Designing an antibody Fv against LktB

The target is the peptidase C39 domain of Mannheimia haemolytica LktB, the leukotoxin translocation ATP-binding protein.

Target sequence: MEANHQRNDLGLVALTMLAQYHNISLNPEEIKHKFDLDGKGLSLTSWLLAAKSLALKAKHIKKEISRLHLVNLPALVWQDNGKHFLLVKVDTDNNRYLTYNLEQDAPQILSQDEFEACYQGQLILV

Starting Fv, each chain numbered sequentially: VH: QVQLVQSGAEVKKPGASVKVSCKASGYIFISYNIHWVRQAPGQGLEWMGYIKPLYDQTKYNEKFKGKATMTSDTSASTAYMELSSLRSDDTAVYYCARSKLMRRAIDYWGQGTTVTVSS VL: DIVMTQSPSTLSASVGDRVTITCKASQSIFILLAWYQQKPGKAPKLLISDASKLQSGVPSRFSGSGSGTEFTLTISSLQPDDFATYFCQQYAGTALTFGQGTKLEIK

Predicted complex (target, then binder):
Amino acid sequence: MEANHQRNDLGLVALTMLAQYHNISLNPEEIKHKFDLDGKGLSLTSWLLAAKSLALKAKHIKKEISRLHLVNLPALVWQDNGKHFLLVKVDTDNNRYLTYNLEQDAPQILSQDEFEACYQGQLILV
Amino acid sequence: QVQLVQSGAEVKKPGASVKVSCKASGYIFISYNIHWVRQAPGQGLEWMGYIKPLYDQTKYNEKFKGKATMTSDTSASTAYMELSSLRSDDTAVYYCARSKLMRRAIDYWGQGTTVTVSS
Amino acid sequence: DIVMTQSPSTLSASVGDRVTITCKASQSIFILLAWYQQKPGKAPKLLISDASKLQSGVPSRFSGSGSGTEFTLTISSLQPDDFATYFCQQYAGTALTFGQGTKLEIK
Repeated sequence: MEANHQRNDLGLVALTMLAQYHNISLNPEEIKHKFDLDGKGLSLTSWLLAAKSLALKAKHIKKEISRLHLVNLPALVWQDNGKHFLLVKVDTDNNRYLTYNLEQDAPQILSQDEFEACYQGQLILV
Repeated sequence: QVQLVQSGAEVKKPGASVKVSCKASGYIFISYNIHWVRQAPGQGLEWMGYIKPLYDQTKYNEKFKGKATMTSDTSASTAYMELSSLRSDDTAVYYCARSKLMRRAIDYWGQGTTVTVSS
Repeated sequence: DIVMTQSPSTLSASVGDRVTITCKASQSIFILLAWYQQKPGKAPKLLISDASKLQSGVPSRFSGSGSGTEFTLTISSLQPDDFATYFCQQYAGTALTFGQGTKLEIK
């Protein structure tokens, strides 16, 4: 049984945290069973369907770094290689980005250069 | 409505161990981290670590690795902390406390458990 | 570890006074700071998260400000219920650390 190994799917970890931010509890194992059909983690499409099943209004967008201060946060930074993270707040006065590292389970304060090095331009807004 | 109710005071001799319990109610236990924080007499607060019951994952303050062991029983909505090889300087009040899965501020605290270590 | 230094260690004040307590971090923690109130024999109580967000049920005379390395807790008009010890705590680092506390005493 694969009941407690969802930690390998950062999309599922992010959904669990974002749902809680919006006062929605979920069972990660149930979500994985319903939506991770090939066992390789949630695809972008499956992630959005899973969020909809939880009554979360999620939207996938592309957004330039210069405009990230305008979006509703926290948001999921979608990475094509599956190494997703959360963007929690933008500090425009100091060009810094408060992120949440899903692998390390910790906040990170990234400089402009550090954020530019990892940001691929895709977000899921919730 | 959220409550963290801890086990009662303990008096122990040096070299013994103690296991403190923290029973949660009024919320979904696996959806929150449980932290342990100690306060020696007349002293400030010192973070010892947390357990994330959803993933059965722990993170320890390096100072307490080997001293503290944190566990949980999700079916009982209860977290535990065991202290081993007790010394007199382990005398303190030990609090359990919760935070959201995204590690942020601690929002609710247990009442505390006094552990006294004396010969 | 990120060291949190509070000042003053002890503060004497009268009902009605405006009180300010300062917390300084050894490195930038952005806004990842909380304030707690603790009365003798009781557990700490969360007052403020993310440097300035007042928790539900906390009186509006409490406020927090700051970003980076320097933070303040202000009580605009001190009430008898406010005599307690106050702690700041950072949650930016690998280890969570508390300031040493400020004991607010009745003059």

All structures and binding outcomes here are computed predictions, not measurements.

Q: What do heavy-chain Q57→I and light-chain L33→V do to the starting design?

A: Predicted binding is improved, and this becomes the running best. Heavy-chain position 57 trades a hydrogen bond to target R7 for packing against it. Light-chain position 33 has no steady target contact either way, and neither substitution can be credited alone.

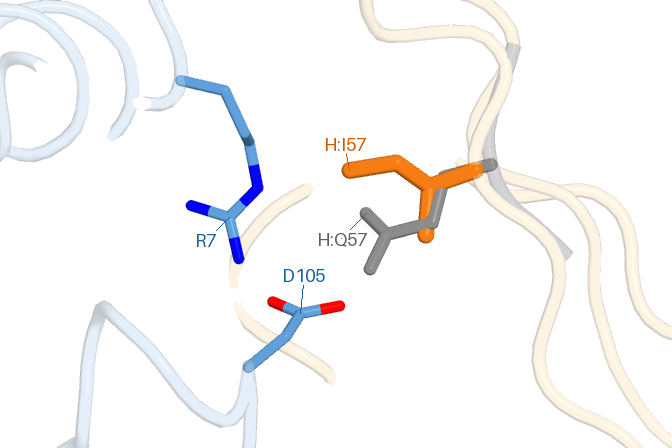
Heavy-chain Q57→I beside target R7 and D105, with the old side chain gray, the new orange and the target blue. The close-ups each come from a single predicted structure, whose polar contacts are dashed; the discussion ignores those that don't recur across predictions.

Q: How do heavy-chain K59→Q and light-chain L32→F fare?

A: Predicted binding is greatly reduced, so neither stays. The glutamine preserves a hydrogen bond to the target Q104 backbone, but the phenylalanine loses leucine's contact with target L98. The pose shifts, and heavy-chain Y55 and I57 leave target R7.

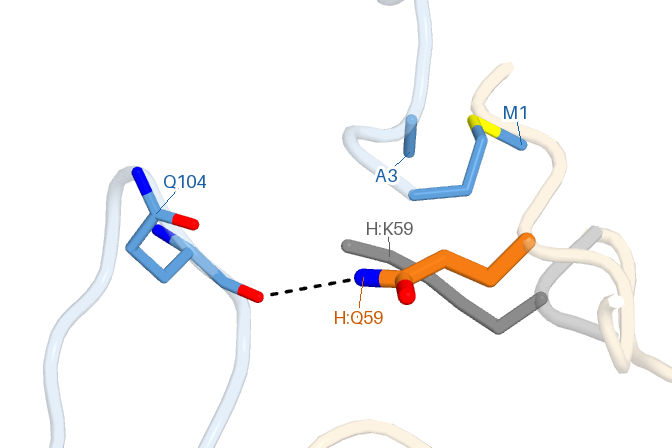
Heavy-chain K59→Q with target M1, A3 and Q104.

Q: What about heavy-chain K100→D and R103→L with light-chain A92→L?

A: The set is predicted to be neutral and is dropped. The heavy-chain positions largely release target Q20 and Y100, while the light-chain leucine reaches target P107, Q108 and I109. Gains and losses may cancel.

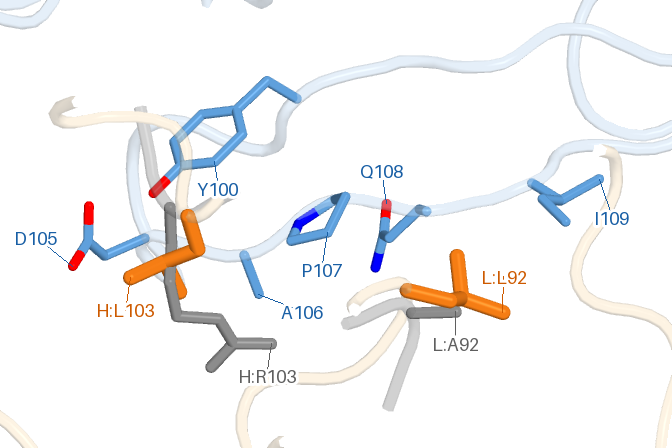
Heavy-chain R103→L and light-chain A92→L near target Y100, P107 and I109.

Q: What follows from heavy-chain S31→Q and K59→S?

A: This design is expected to be a weaker binder and is set aside. The glutamine rests against target S25 without the former hydrogen bond, and the new serine seems too short to reach target Q104. Heavy-chain R103 also loses target Y100.

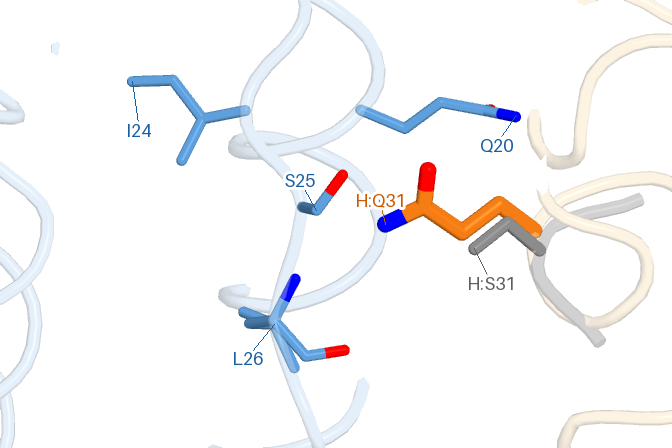
Heavy-chain S31→Q beside target Q20 and S25.

Q: How do heavy-chain Y55→Q, M102→L and R103→L compare with the running best?

A: Predicted binding is essentially unchanged, and none is kept. The glutamine exchanges target Q6 for V13. Heavy-chain L102 adds hydrophobic contacts with target M17, P74 and L86, while heavy-chain L103 moves to target Y21, giving up a backbone hydrogen bond to target Y100.

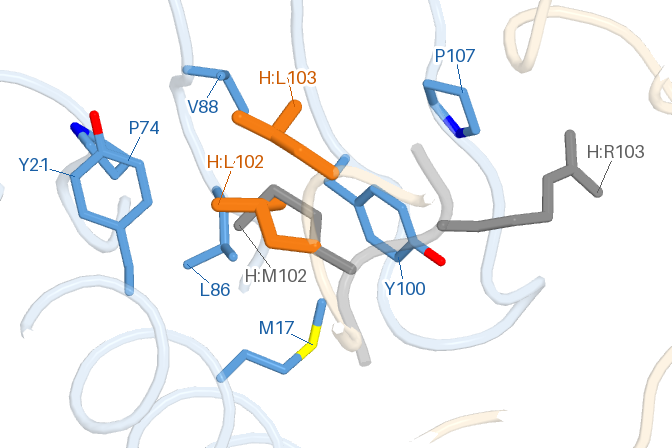
Heavy-chain M102→L and R103→L among target M17, Y21, P74, L86 and Y100.

Q: What happens with heavy-chain R103→T and light-chain F30→K?

A: The pair is predicted to be strongly deleterious and is discarded. No reliable pose emerges, so new contacts cannot be read. The arginine had touched target Y100, and the phenylalanine target K89, D91, L98 and I109. Lysine may suit that partly hydrophobic patch poorly.

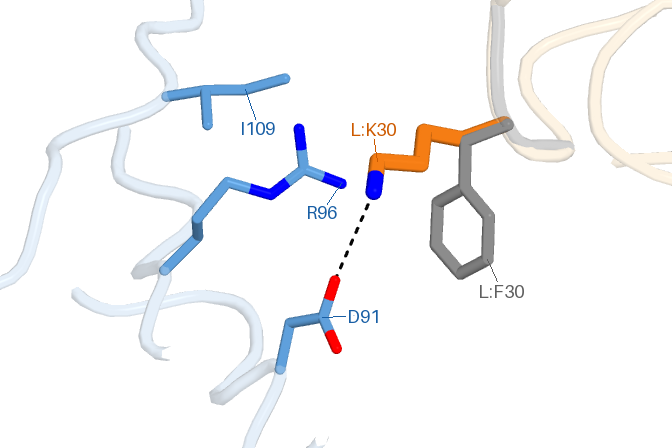
Light-chain F30→K near target D91, R96 and I109, with the old binder overlaid on the new pose.

Q: And heavy-chain L54→M with M102→I?

A: Predicted binding is sharply reduced, and the running best stands. The methionine extends beyond target P28 to M1, T16, Q20 and L26, while the isoleucine leaves target Y100 for P74, L86 and V88. The pose shifts and heavy-chain S31 loses its backbone hydrogen bond to target Q20, suggesting that the added packing disturbs the fit.

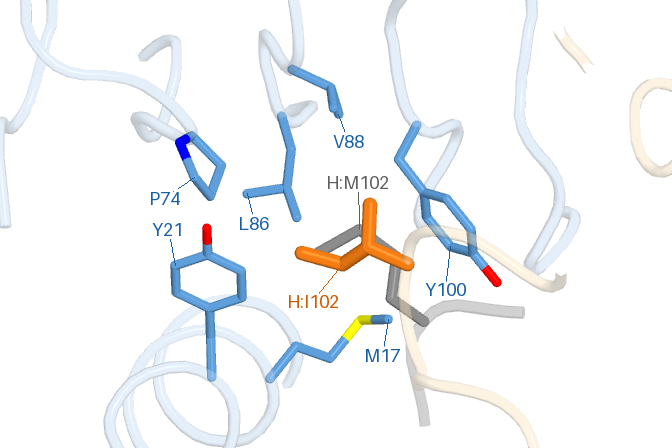
Heavy-chain M102→I with target P74, L86, V88 and Y100.

Q: Where do heavy-chain I57→Y and K59→L lead?

A: The design is expected to be a much weaker binder and is dropped. Both side chains reach the target's N-terminus in a shifted pose, but leucine cannot reproduce lysine's hydrogen bond to the target Q104 backbone. Heavy-chain K100 also loses target Q20.

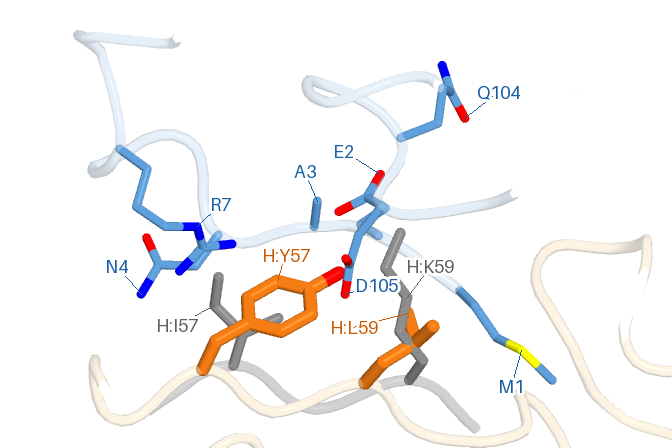
Heavy-chain I57→Y and K59→L near target M1, E2, R7 and Q104.

Q: What is the effect of heavy-chain S31→A and Y55→Q?

A: Predicted binding is greatly reduced, so neither is kept. Alanine lacks the hydroxyl that bonded to target S25. The glutamine gains a hydrogen bond to the target L102 backbone, but the pose shifts, and heavy-chain I57 and K100 lose target R7 and Q20, respectively.

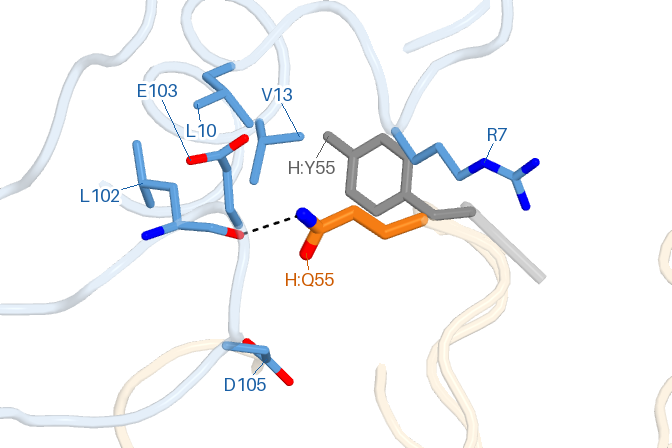
Heavy-chain Y55→Q near target R7, V13 and L102, with the old binder overlaid on the new pose.

Q: How about heavy-chain S31→D and K100→Q?

A: They are predicted to be deleterious and are left behind. The new side chains still meet target S25 and Q20, respectively. However, heavy-chain positions 31 and 101 lose their backbone hydrogen bonds to target Q20, a plausible cost.

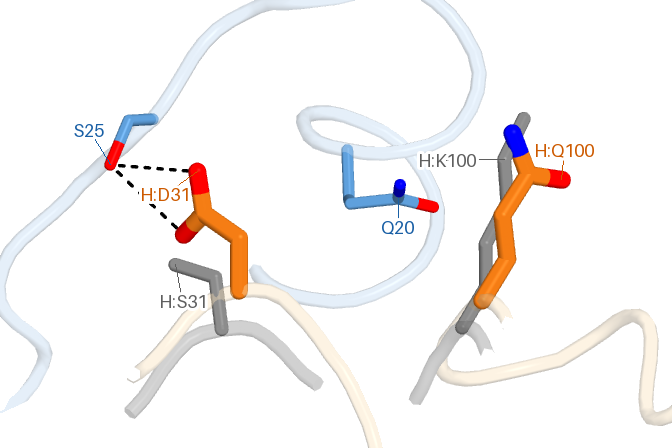
Heavy-chain S31→D and K100→Q beside target Q20 and S25.

Q: What comes of heavy-chain K52→N with Y55→Q?

A: Predicted binding is improved, and both join the running best. The asparagine replaces a salt bridge to target D105 with a hydrogen bond. The glutamine leaves target Q6 and R7 to touch V13 and bond to the target L102 backbone. Earlier designs with this glutamine did not improve, so its partners probably matter.

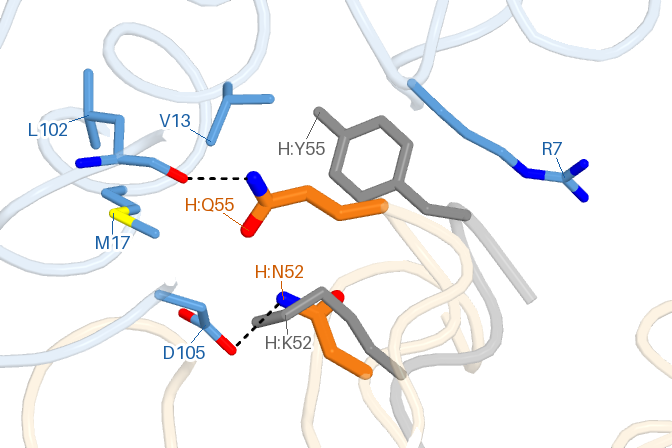
Heavy-chain Y55→Q and K52→N near target V13, L102 and D105, with the old binder overlaid on the new pose.

Q: What do heavy-chain L101→I and light-chain F30→I do?

A: The result is expected to be a weaker binder and is not kept. The heavy-chain isoleucine retains the backbone hydrogen bonds but loses target T16, and the light-chain one loses target D91. Shape may matter beyond hydrophobicity.

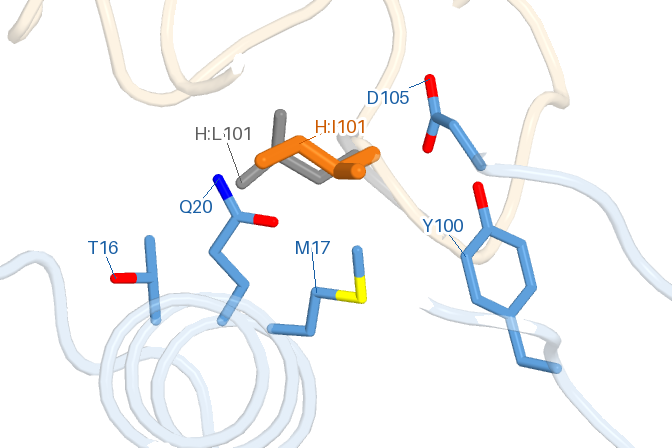
Heavy-chain L101→I with target T16, M17, Q20 and Y100.

Q: How do heavy-chain I28→T and K100→N fare with light-chain G93→S?

A: Predicted binding is about unchanged, leaving the running best in place. The threonine loosens contact with target L26 and N27, and the asparagine with target Q20. The serine only grazes target P107. Heavy-chain I30 gains target E29, perhaps compensating.

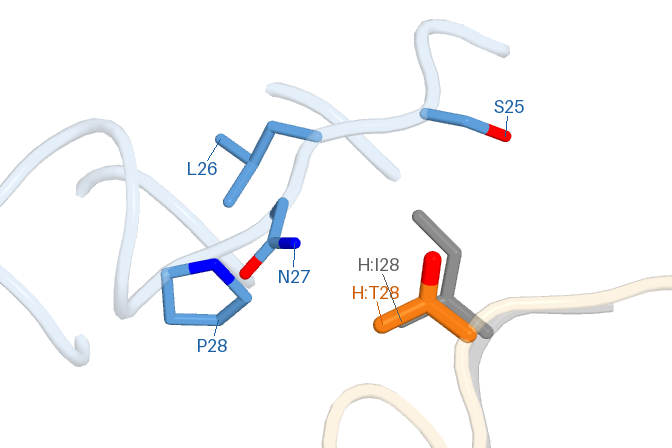
Heavy-chain I28→T beside target L26, N27 and P28.

Q: What if heavy-chain I28→T accompanies light-chain I31→D and L32→F?

A: This design is expected to be a stronger binder, and all three carry forward. The aspartate turns simple packing against target K89 into a salt bridge, the phenylalanine lies against target V88 and L98, and the threonine keeps target N27. Charge pairing is a plausible reason, though it is not isolated.

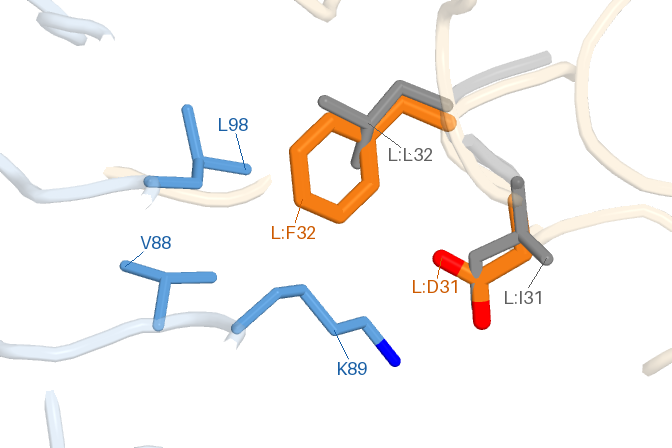
Light-chain L32→F and I31→D near target V88, K89 and L98, with the old binder overlaid on the new pose.

Q: What about heavy-chain K100→D with light-chain G93→S?

A: The pair is predicted to be beneficial and is kept. The aspartate still touches target Q20 but loses lysine's hydrogen bonds to target Q20 and N23, while the serine only brushes target P107. These contacts explain little, although heavy-chain R103 no longer sits near target K89, which may relieve repulsion.

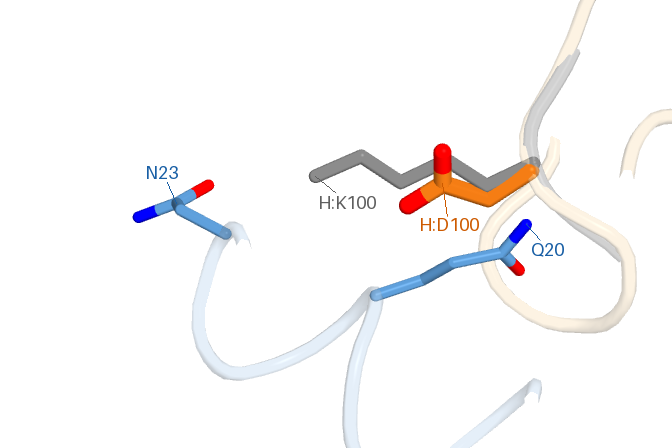
Heavy-chain K100→D beside target Q20 and N23.

Q: What happens with heavy-chain R103→F and light-chain S93→L?

A: They are predicted to be neutral and are not adopted. The phenylalanine keeps target Y21 and adds V88, while the leucine remains at the fringe of target P107. Extra hydrophobic bulk here seems to offer little.

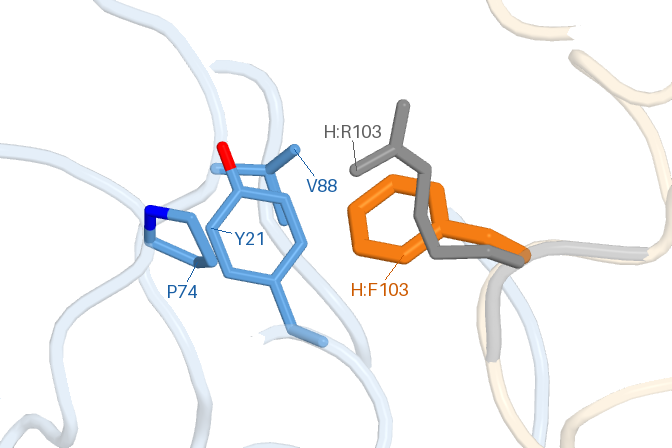
Heavy-chain R103→F with target Y21, P74 and V88.

Q: And heavy-chain M102→I with light-chain F32→W?

A: Predicted binding is reduced, so both are dropped. The isoleucine loses methionine's contact with target P74, while the tryptophan adds target V88. Heavy-chain T28 and I30 also lose target N27 and E29. Either the branching or the larger ring could disturb the fit.

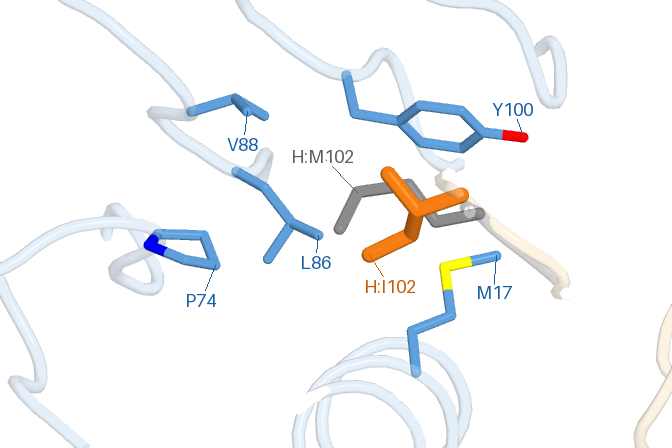
Heavy-chain M102→I among target M17, P74, L86 and Y100.

Q: How do heavy-chain R103→Y and light-chain T94→Y compare with the running best?

A: They are predicted to be deleterious, and neither stays. Their own contacts offer no explanation: the first still meets target Y21, and the second still skims target D105 to P107. Elsewhere, heavy-chain K59 loses its bond to the target D105 backbone, and light-chain F32 loses target K89.

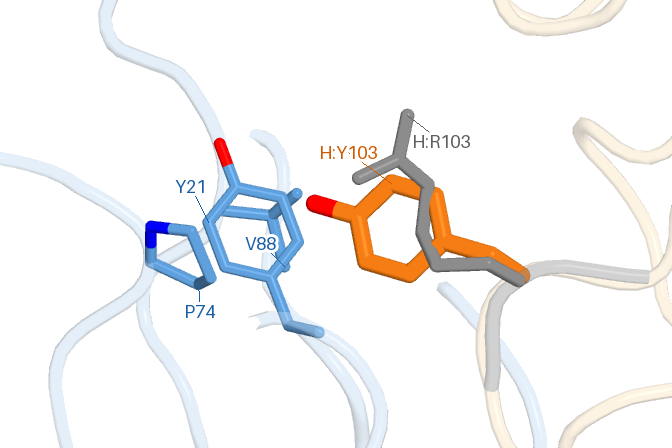
Heavy-chain R103→Y near target Y21, P74 and V88.

The overall best design carries heavy-chain I28→T, K52→N, Y55→Q, Q57→I and K100→D with light-chain I31→D, L32→F, L33→V and G93→S. It is expected to be a much stronger binder than the start, and its interface is modelled with confidence.

Final sequence: VH: QVQLVQSGAEVKKPGASVKVSCKASGYTFISYNIHWVRQAPGQGLEWMGYINPLQDITKYNEKFKGKATMTSDTSASTAYMELSSLRSDDTAVYYCARSDLMRRAIDYWGQGTTVTVSS VL: DIVMTQSPSTLSASVGDRVTITCKASQSIFDFVAWYQQKPGKAPKLLISDASKLQSGVPSRFSGSGSGTEFTLTISSLQPDDFATYFCQQYASTALTFGQGTKLEIK

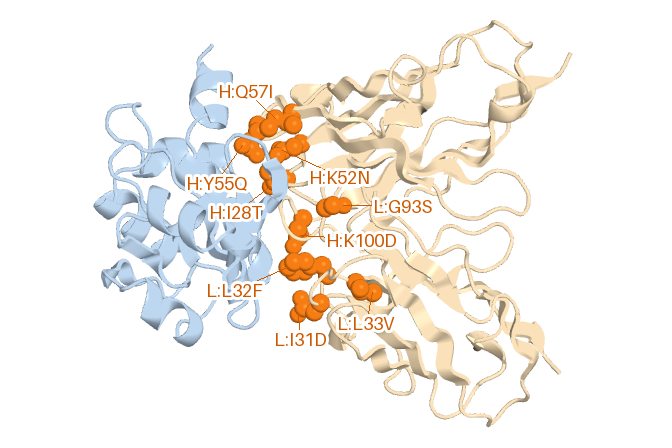
The final complex, with the target pale blue, the binder pale orange and the substituted side chains as orange spheres.

The predictions favor a hydrophobic center, with heavy-chain L101 against target T16 and M17, and heavy-chain M102 against target M17, P74, L86 and Y100. Around it they favor polar partners: heavy-chain Y50, N52 and R104 for target D105, heavy-chain Q55 and K59 for the target backbone at L102, Q104 and D105, and the backbones of heavy-chain S31 and L101 for target Q20. Over target K89 and L98, they favor aromatic light-chain F30 and F32 flanking an acidic D31.

They disfavor designs that replace heavy-chain S31, heavy-chain K59 or light-chain F30, put isoleucine at heavy-chain 101 or 102, or gain contacts while shifting the pose. Because substitutions always came in groups, each of these preferences remains an inference.